Biochemist: The target is a bacterial MmcQ/YjbR family DNA-binding protein: MSLLTLEEIKATCLAKAGSSAGYPFGEGTLVFKVLDRMFALISEDENPLRLNLKCDPEDAQALRAQYPAIIPGYHMNKRHWNSLLLDGSLPEKLVHELIDHSYQLVVAKMSQAQQRKLRAVDRGS

The starting minibinder is: NLTIEELEKMGKNPNKLPKKMRFVIMKAKLTDQEEEDEAKEEIFKEFVDLVKKVKKEVEKENNKDFLAFLDFILKKQSKKYKKEIEEKEKKLQ

Predicted structure:
Amino acid sequence: MSLLTLEEIKATCLAKAGSSAGYPFGEGTLVFKVLDRMFALISEDENPLRLNLKCDPEDAQALRAQYPAIIPGYHMNKRHWNSLLLDGSLPEKLVHELIDHSYQLVVAKMSQAQQRKLRAVDRGS
Amino acid sequence: NLTIEELEKMGKNPNKLPKKMRFVIMKAKLTDQEEEDEAKEEIFKEFVDLVKKVKKEVEKENNKDFLAFLDFILKKQSKKYKKEIEEKEKKLQ
């Protein structure tokens, strides 16, 4: 059984252009931002780890119907955020795709200037 | 009685707050981040519901400072939400 670790999730999130990590809400909730916007939050003090990601609302409902480990966002907007319980039941490729989906949704709401800045950072990394 | 400055400082020191109140701060910040009108209304309603739930628990603990903070953050977020609605209604394009 292959479980995604906290370090693997950190590495995936931080590989995104313009990303950073921190604890703006105190210990136990690790937050990943692209520039100044949150795209992933991890409840580190839970077992299994809980990964919160933004998702298209229709896709979010379909994912919840297919995967018991994908539930409405915990203490987040339940329509636009899913919680992924990282218990080994979710395909690793799916988790990576959902992290990218969350990142892209957040970036899409940025100004064109900010989006150009992210493209420039990505090419220079 | 806590001043506005002291209430703002309380919100900037989340490690000194119980986890349930940190979630209130987190949800407030997520509300600030959302830019779609439909999502903003839904997120704001969820924020209000969370504040009411946490306030009931804090009332049982009789912590006046935490109650004051919850009232402060609710008022602050409500003011931001109303201002955003007014600004969008004034947009004449």
């Amino acid at each position: 059984m292959s479980l995604l670790t906290l370090e693997e999730i950190k590495a995936t999130c931080l590989a995104k252009a313009g990303s950073s990590a921190g604890y703006p809400f105190g210990e136990g909730t690790l937050v990943f931002k692209v520039l100044d916007r949150m795209f992933a939050l991890i409840s580190e003090d839970e077992n299994p780890l809980r990964l919160n990601l933004k998702c298209d609302p229709e896709d979010a409902q379909a994912l919840r119907a297919q995967y018991p480990a994908i539930i409405p966002g915990y203490h987040m907007n339940k329509r636009h955020w899913n919680s992924l319980l990282l218990d080994g039941s979710l395909p690793e490729k799916l988790v990576h795709e959902l992290i990218d989906h969350s990142y892209q949704l957040v970036v899409a709401k940025m100004s064109q200037a900010q989006q150009r800045k992210l493209r420039a950072v990505d090419r220079g990394s | 009685n806590l001043t506005i400055e002291e209430l703002e400082k309380m919100g900037k020191n989340p490690n000194k707050l119980p986890k349930k109140m940190r979630f209130v701060i987190m949800k407030a910040k997520l509300t600030d981040q959302e830019e779609e009108d439909e999502a903003k209304e839904e997120i704001f309603k969820e924020f209000v519901d969370l504040v009411k739930k946490v306030k009931k628990e804090v009332e049982k603990e009789n912590n006046k400072d935490f109650l004051a903070f919850l009232d402060f953050i609710l008022k602050k977020q409500s003011k931001k939400y109303k201002k955003e609605i007014e600004e969008k209604e004034k947009k004449l394009q």

Structural biologist: Every structure and binding outcome here is a prediction, with no measurement behind it.

Biochemist: What does K27->L/E36->K/E46->L do to the starting binder, our reference?

Structural biologist: It brings a large predicted loss. Binder K27 originally hydrogen-bonds to the backbone of target H75 and M76, E36 forms a salt bridge with target K109, and E46 grazes the target's M76–K78 stretch. The variant cannot be placed reliably. Lysine facing K109 might be repelled, but the three swaps cannot be separated.

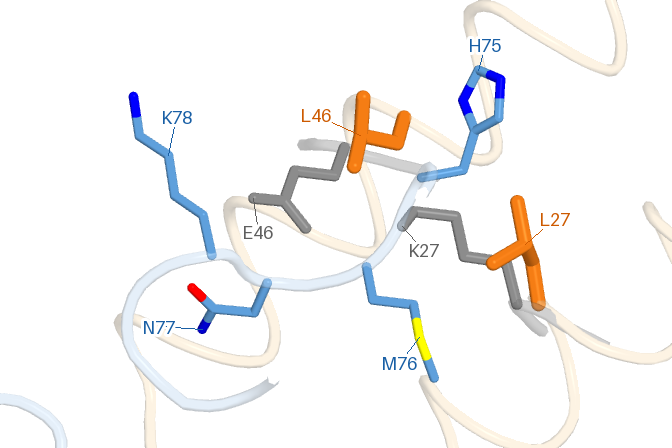
K27->L and E46->L near target H75–K78, with old side chains gray, new ones orange and target residues blue. Here and below, any dashes link polar atoms that lie close in one sampled model; the description keeps to bonds found in a majority of the models.

Biochemist: What about Q33->N?

Structural biologist: It ranks lower. The shorter amide still lies against target R37 and M38 and hydrogen-bonds to the M38 backbone. Binder K29 comes near the like-charged target K33, but the contacts offer no clear explanation.

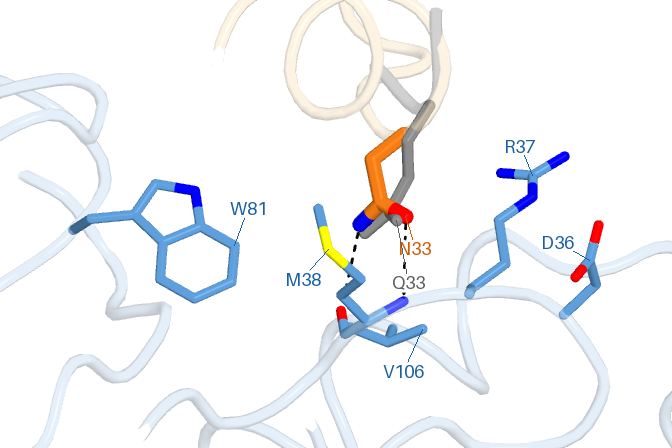
Q33->N beside target R37, M38 and W81.

Biochemist: And E35->A?

Structural biologist: Predicted affinity decreases sharply. Alanine cannot make this loop glutamate's salt bridge to target R37, and no dependable binding arrangement emerges. This design seems sensitive here, though the bridge need not be the reason.

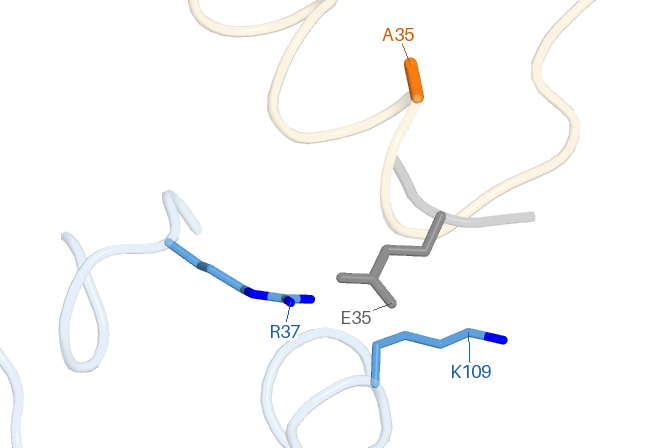
E35->A laid onto the earlier design's pose, near target R37 and K109.

Biochemist: How does F23->E/Q33->D/E46->K fare?

Structural biologist: It ranks far lower. The swaps remove the ring resting on target H75, replace the amide bonded to target M38 with a shorter acid, and reverse a peripheral charge. The resulting complex is too uncertain to single out a cause.

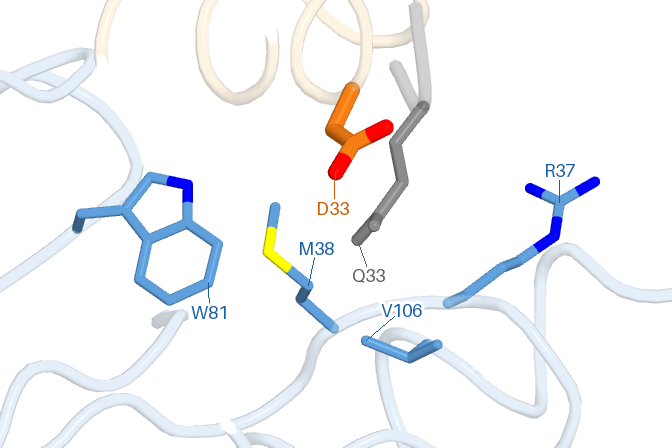
Q33->D with target R37, M38, W81 and V106.

Biochemist: What happens with Q33->R alone?

Structural biologist: The modelled interaction gets much weaker, and the binder's placement becomes uncertain. Arginine would bring extra length and positive charge beside target R37. Since asparagine also loses, I infer that glutamine's particular reach suits this spot.

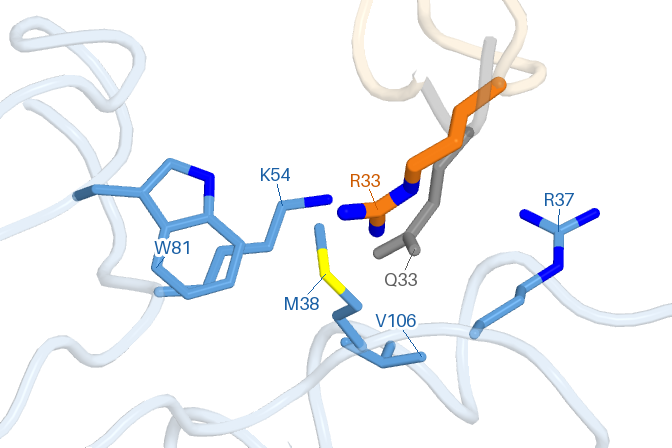
Q33->R among target R37, M38, K54 and W81.

Biochemist: What about K19->E?

Structural biologist: That is computed to be strongly unfavorable. K19, in the binder's second helix, forms a salt bridge with target D45, whereas glutamate finds no lasting partner. Turning an attractive charge pair into two acids plausibly accounts for the loss.

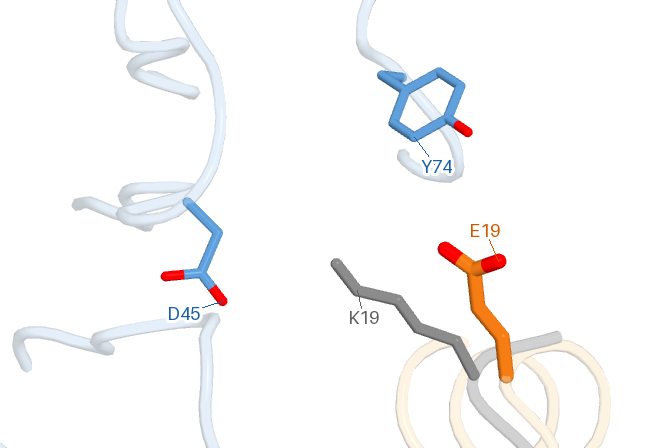
K19->E near target D45 and Y74.

Biochemist: And the round with Q33->M/A39->L/E46->K?

Structural biologist: It gives a large predicted loss. Methionine lacks the amide that can bond to the backbone of target M38, leucine adds bulk where alanine meets target H80, and position 46 changes charge. Any of these could matter, and there is no trustworthy complex to inspect.

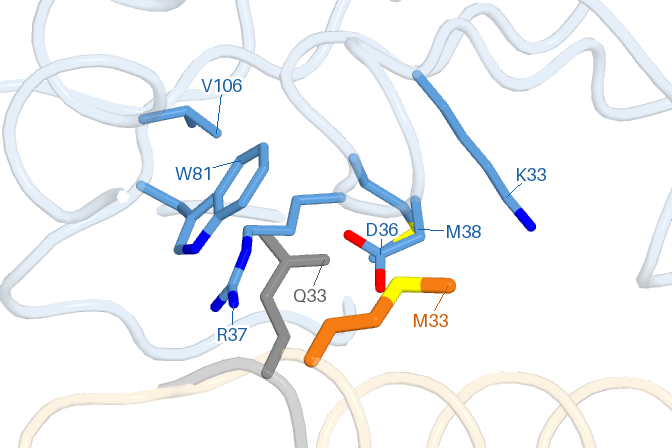
Q33->M near target D36, R37, M38 and W81.

Biochemist: What does L30->E do?

Structural biologist: Predicted affinity increases, making this the new reference. Leucine, in the second helix, sits against target M38, M76 and W81. Glutamate lies against target M76 and N77 and hydrogen-bonds to the N77 backbone and to W81. This apparently greasy site thus offers hydrogen-bond donors, which probably reward a carboxylate. Binder K29 also gains a bond to the backbone of target D36, while approaching the positive target K33.

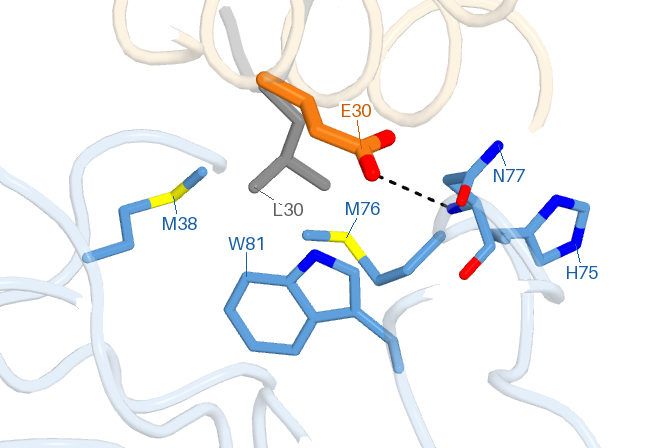
L30->E among target M38, M76, N77 and W81.

Biochemist: With E30 carried forward, how does K27->F compare?

Structural biologist: It ranks lower. Lysine only brushes target H75, M76 and N77 in this reference, and phenylalanine presses against them. Binder E30 gains contacts too, but K29 loses its bond to target D36, and E35 its contact with target K109. The ring may shift the binder at a cost elsewhere.

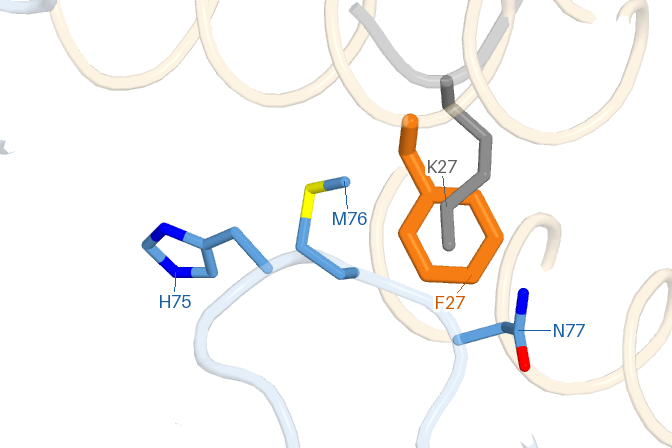
K27->F beside target H75, M76 and N77.

Biochemist: And A39->I?

Structural biologist: The modelled interaction gets far weaker. This alanine in the third helix lightly touches target H80, and with isoleucine the binder has no reliable placement. A branched side chain may fit poorly there or suit the helix less well.

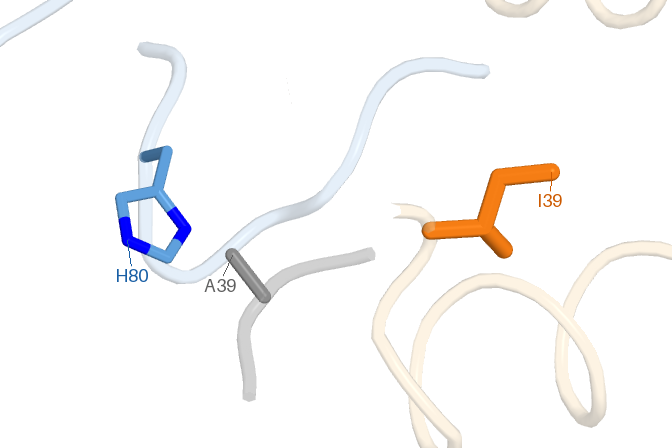
A39->I laid onto the earlier design's pose, beside target H80.

Biochemist: What comes of N15->S/A39->I/E46->Q?

Structural biologist: A large predicted loss. Serine gives up asparagine's hydrogen bond to the backbone of target E27, and glutamine loses the bond E46 now makes to target N77. Isoleucine does rest against target R79 and H80, but binder P14 and K29 lose contacts. Since A39->I is already costly alone, the other swaps' share is unclear.

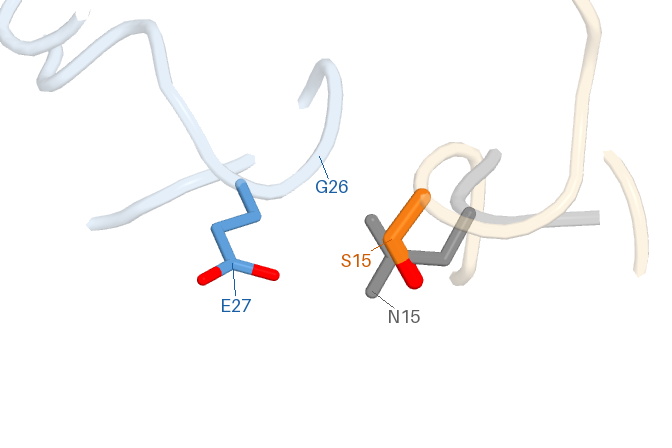
N15->S near target G26 and E27.

Biochemist: How about E35->D?

Structural biologist: Predicted affinity decreases steeply. Glutamate pairs with target R37 and leans on target K109. Aspartate keeps the charge with less reach, but yields no convincing complex, so contacts cannot establish why this reference reacts so strongly.

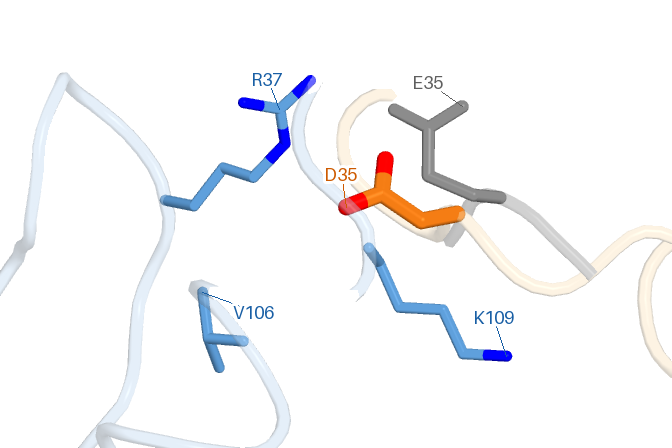
E35->D laid onto the earlier design's pose, near target R37, V106 and K109.

Biochemist: What does F23->Y/I25->L/E36->D give?

Structural biologist: A predicted gain, and all three swaps join E30 in the reference. Tyrosine stays on target H75, though without phenylalanine's contact with target Y74. Leucine covers target F25 as isoleucine does. Position 36 goes from skimming target K109 to having no stable contact. These small differences don't explain the gain, and no single swap can take credit.

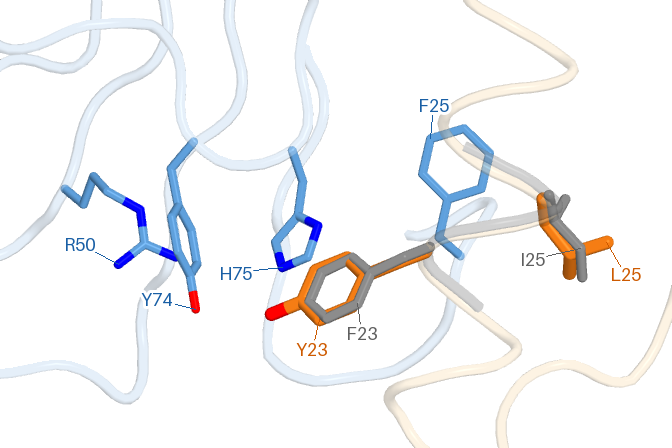
F23->Y and I25->L with target F25, Y74 and H75.

Biochemist: What does E35->D do on this background?

Structural biologist: The ranking is essentially unchanged, and the reference keeps E35. Aspartate retains both the salt bridge to target R37 and the contact with target K109. The same swap can evidently be costly in one design and tolerated in a close relative.

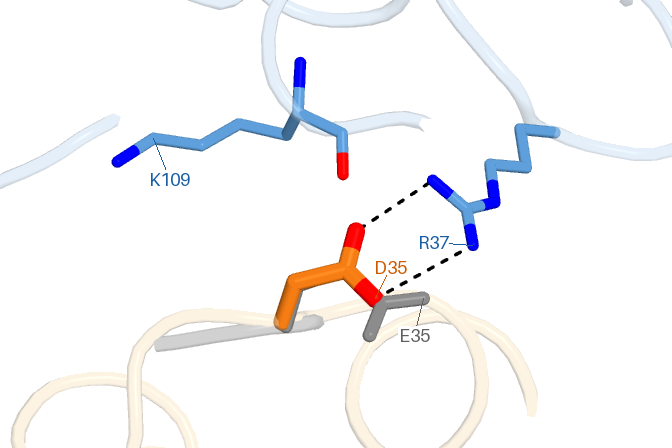
E35->D beside target R37 and K109.

Biochemist: And R22->W?

Structural biologist: It is computed to be unfavorable. Arginine only grazes target F25, G26 and E27, while tryptophan settles against them, so added contact doesn't explain the result. Perhaps a flexible positive side chain better suits the neighborhood of the acidic E27.

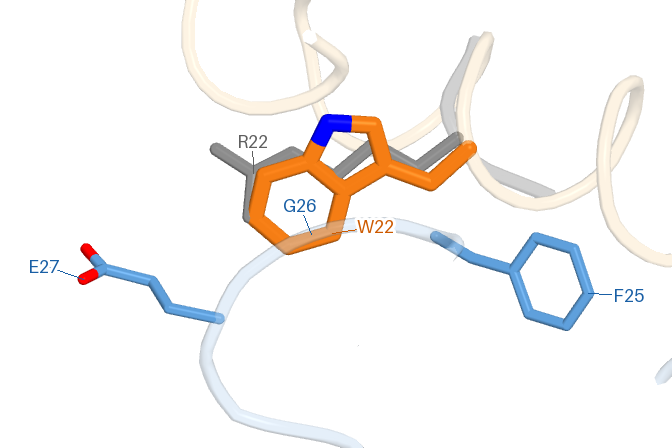
R22->W near target F25, G26 and E27.

Biochemist: How does K27->M/E35->D/I43->T compare?

Structural biologist: Predicted affinity stays about level, so the reference stands. Methionine rests on target H75, aspartate preserves the bridge to target R37, and threonine replaces isoleucine's packing against target N77 with a hydrogen bond. Binder E46 loses its own bond to N77, while R22 gains one to the backbone of target E27. These changes may offset one another.

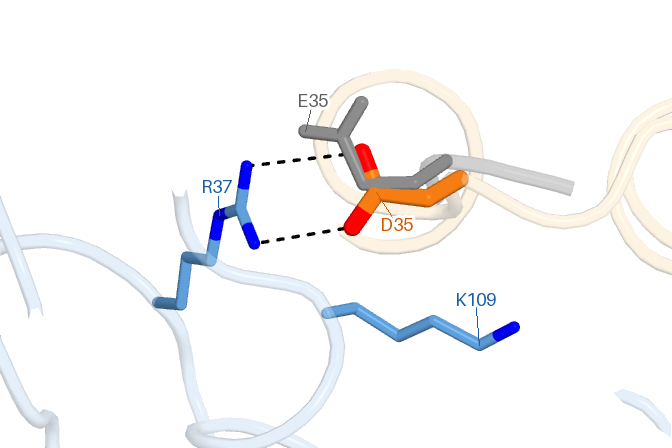
E35->D with target R37 and K109.

Biochemist: What about E35->T?

Structural biologist: It ranks about the same and isn't carried forward. Threonine loses the salt bridge and only just reaches target R37 and K109, suggesting that this design can do without that charge pair.

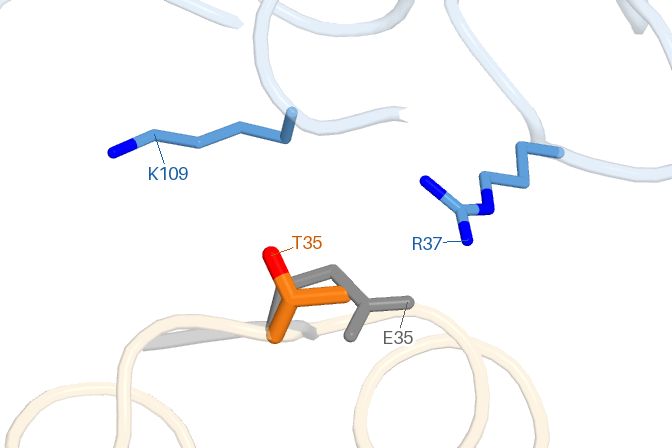
E35->T near target R37 and K109.

Biochemist: Which design ranks highest overall?

Structural biologist: The one carrying F23->Y/I25->L/L30->E/E36->D, which ranks above the start and has a confidently predicted interface: NLTIEELEKMGKNPNKLPKKMRYVLMKAKETDQEEDDEAKEEIFKEFVDLVKKVKKEVEKENNKDFLAFLDFILKKQSKKYKKEIEEKEKKLQ

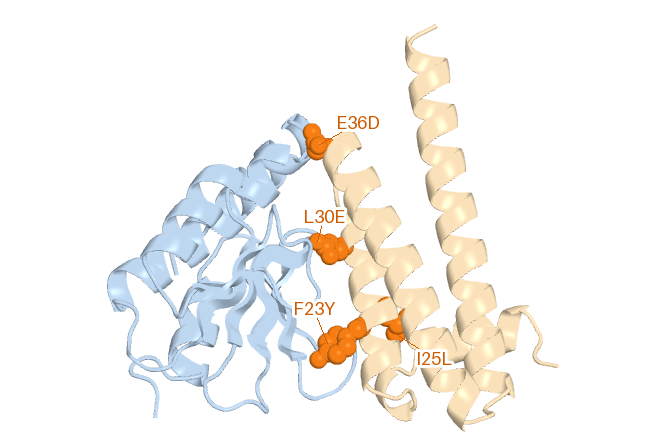
The whole final complex, with the target pale blue, the binder pale orange and side chains that differ from the start as orange spheres.

Biochemist: So what does this target want from a binder?

Structural biologist: The predictions favor a helix that combines nonpolar packing with well-placed hydrogen bonds. Binder L25 and M26 cover target F25, with M26 also reaching L41, H75 and M76, and an aromatic residue at binder position 23 meets H75. Single swaps support glutamate at 30, bonding to target N77 and W81, and glutamine at 33, bonding to the backbone of target M38.

Around that center, the model pairs binder K29, E34, E35 and E42 with target D36, K54, R37 and R79, respectively. Of those, only position 35 is varied: it accepts aspartate or threonine in the final design but is sensitive in earlier ones, so glutamate is the safer choice. Binder P14 and N15 meet the target's F25–E27 loop, while I43 and E46 meet target N77.

The predictions also favor keeping position 39 small beside target H80, and avoiding an acid at 19 near target D45. Bulky aromatics at 22 or 27 are disfavored too: they add contact yet lower predicted affinity.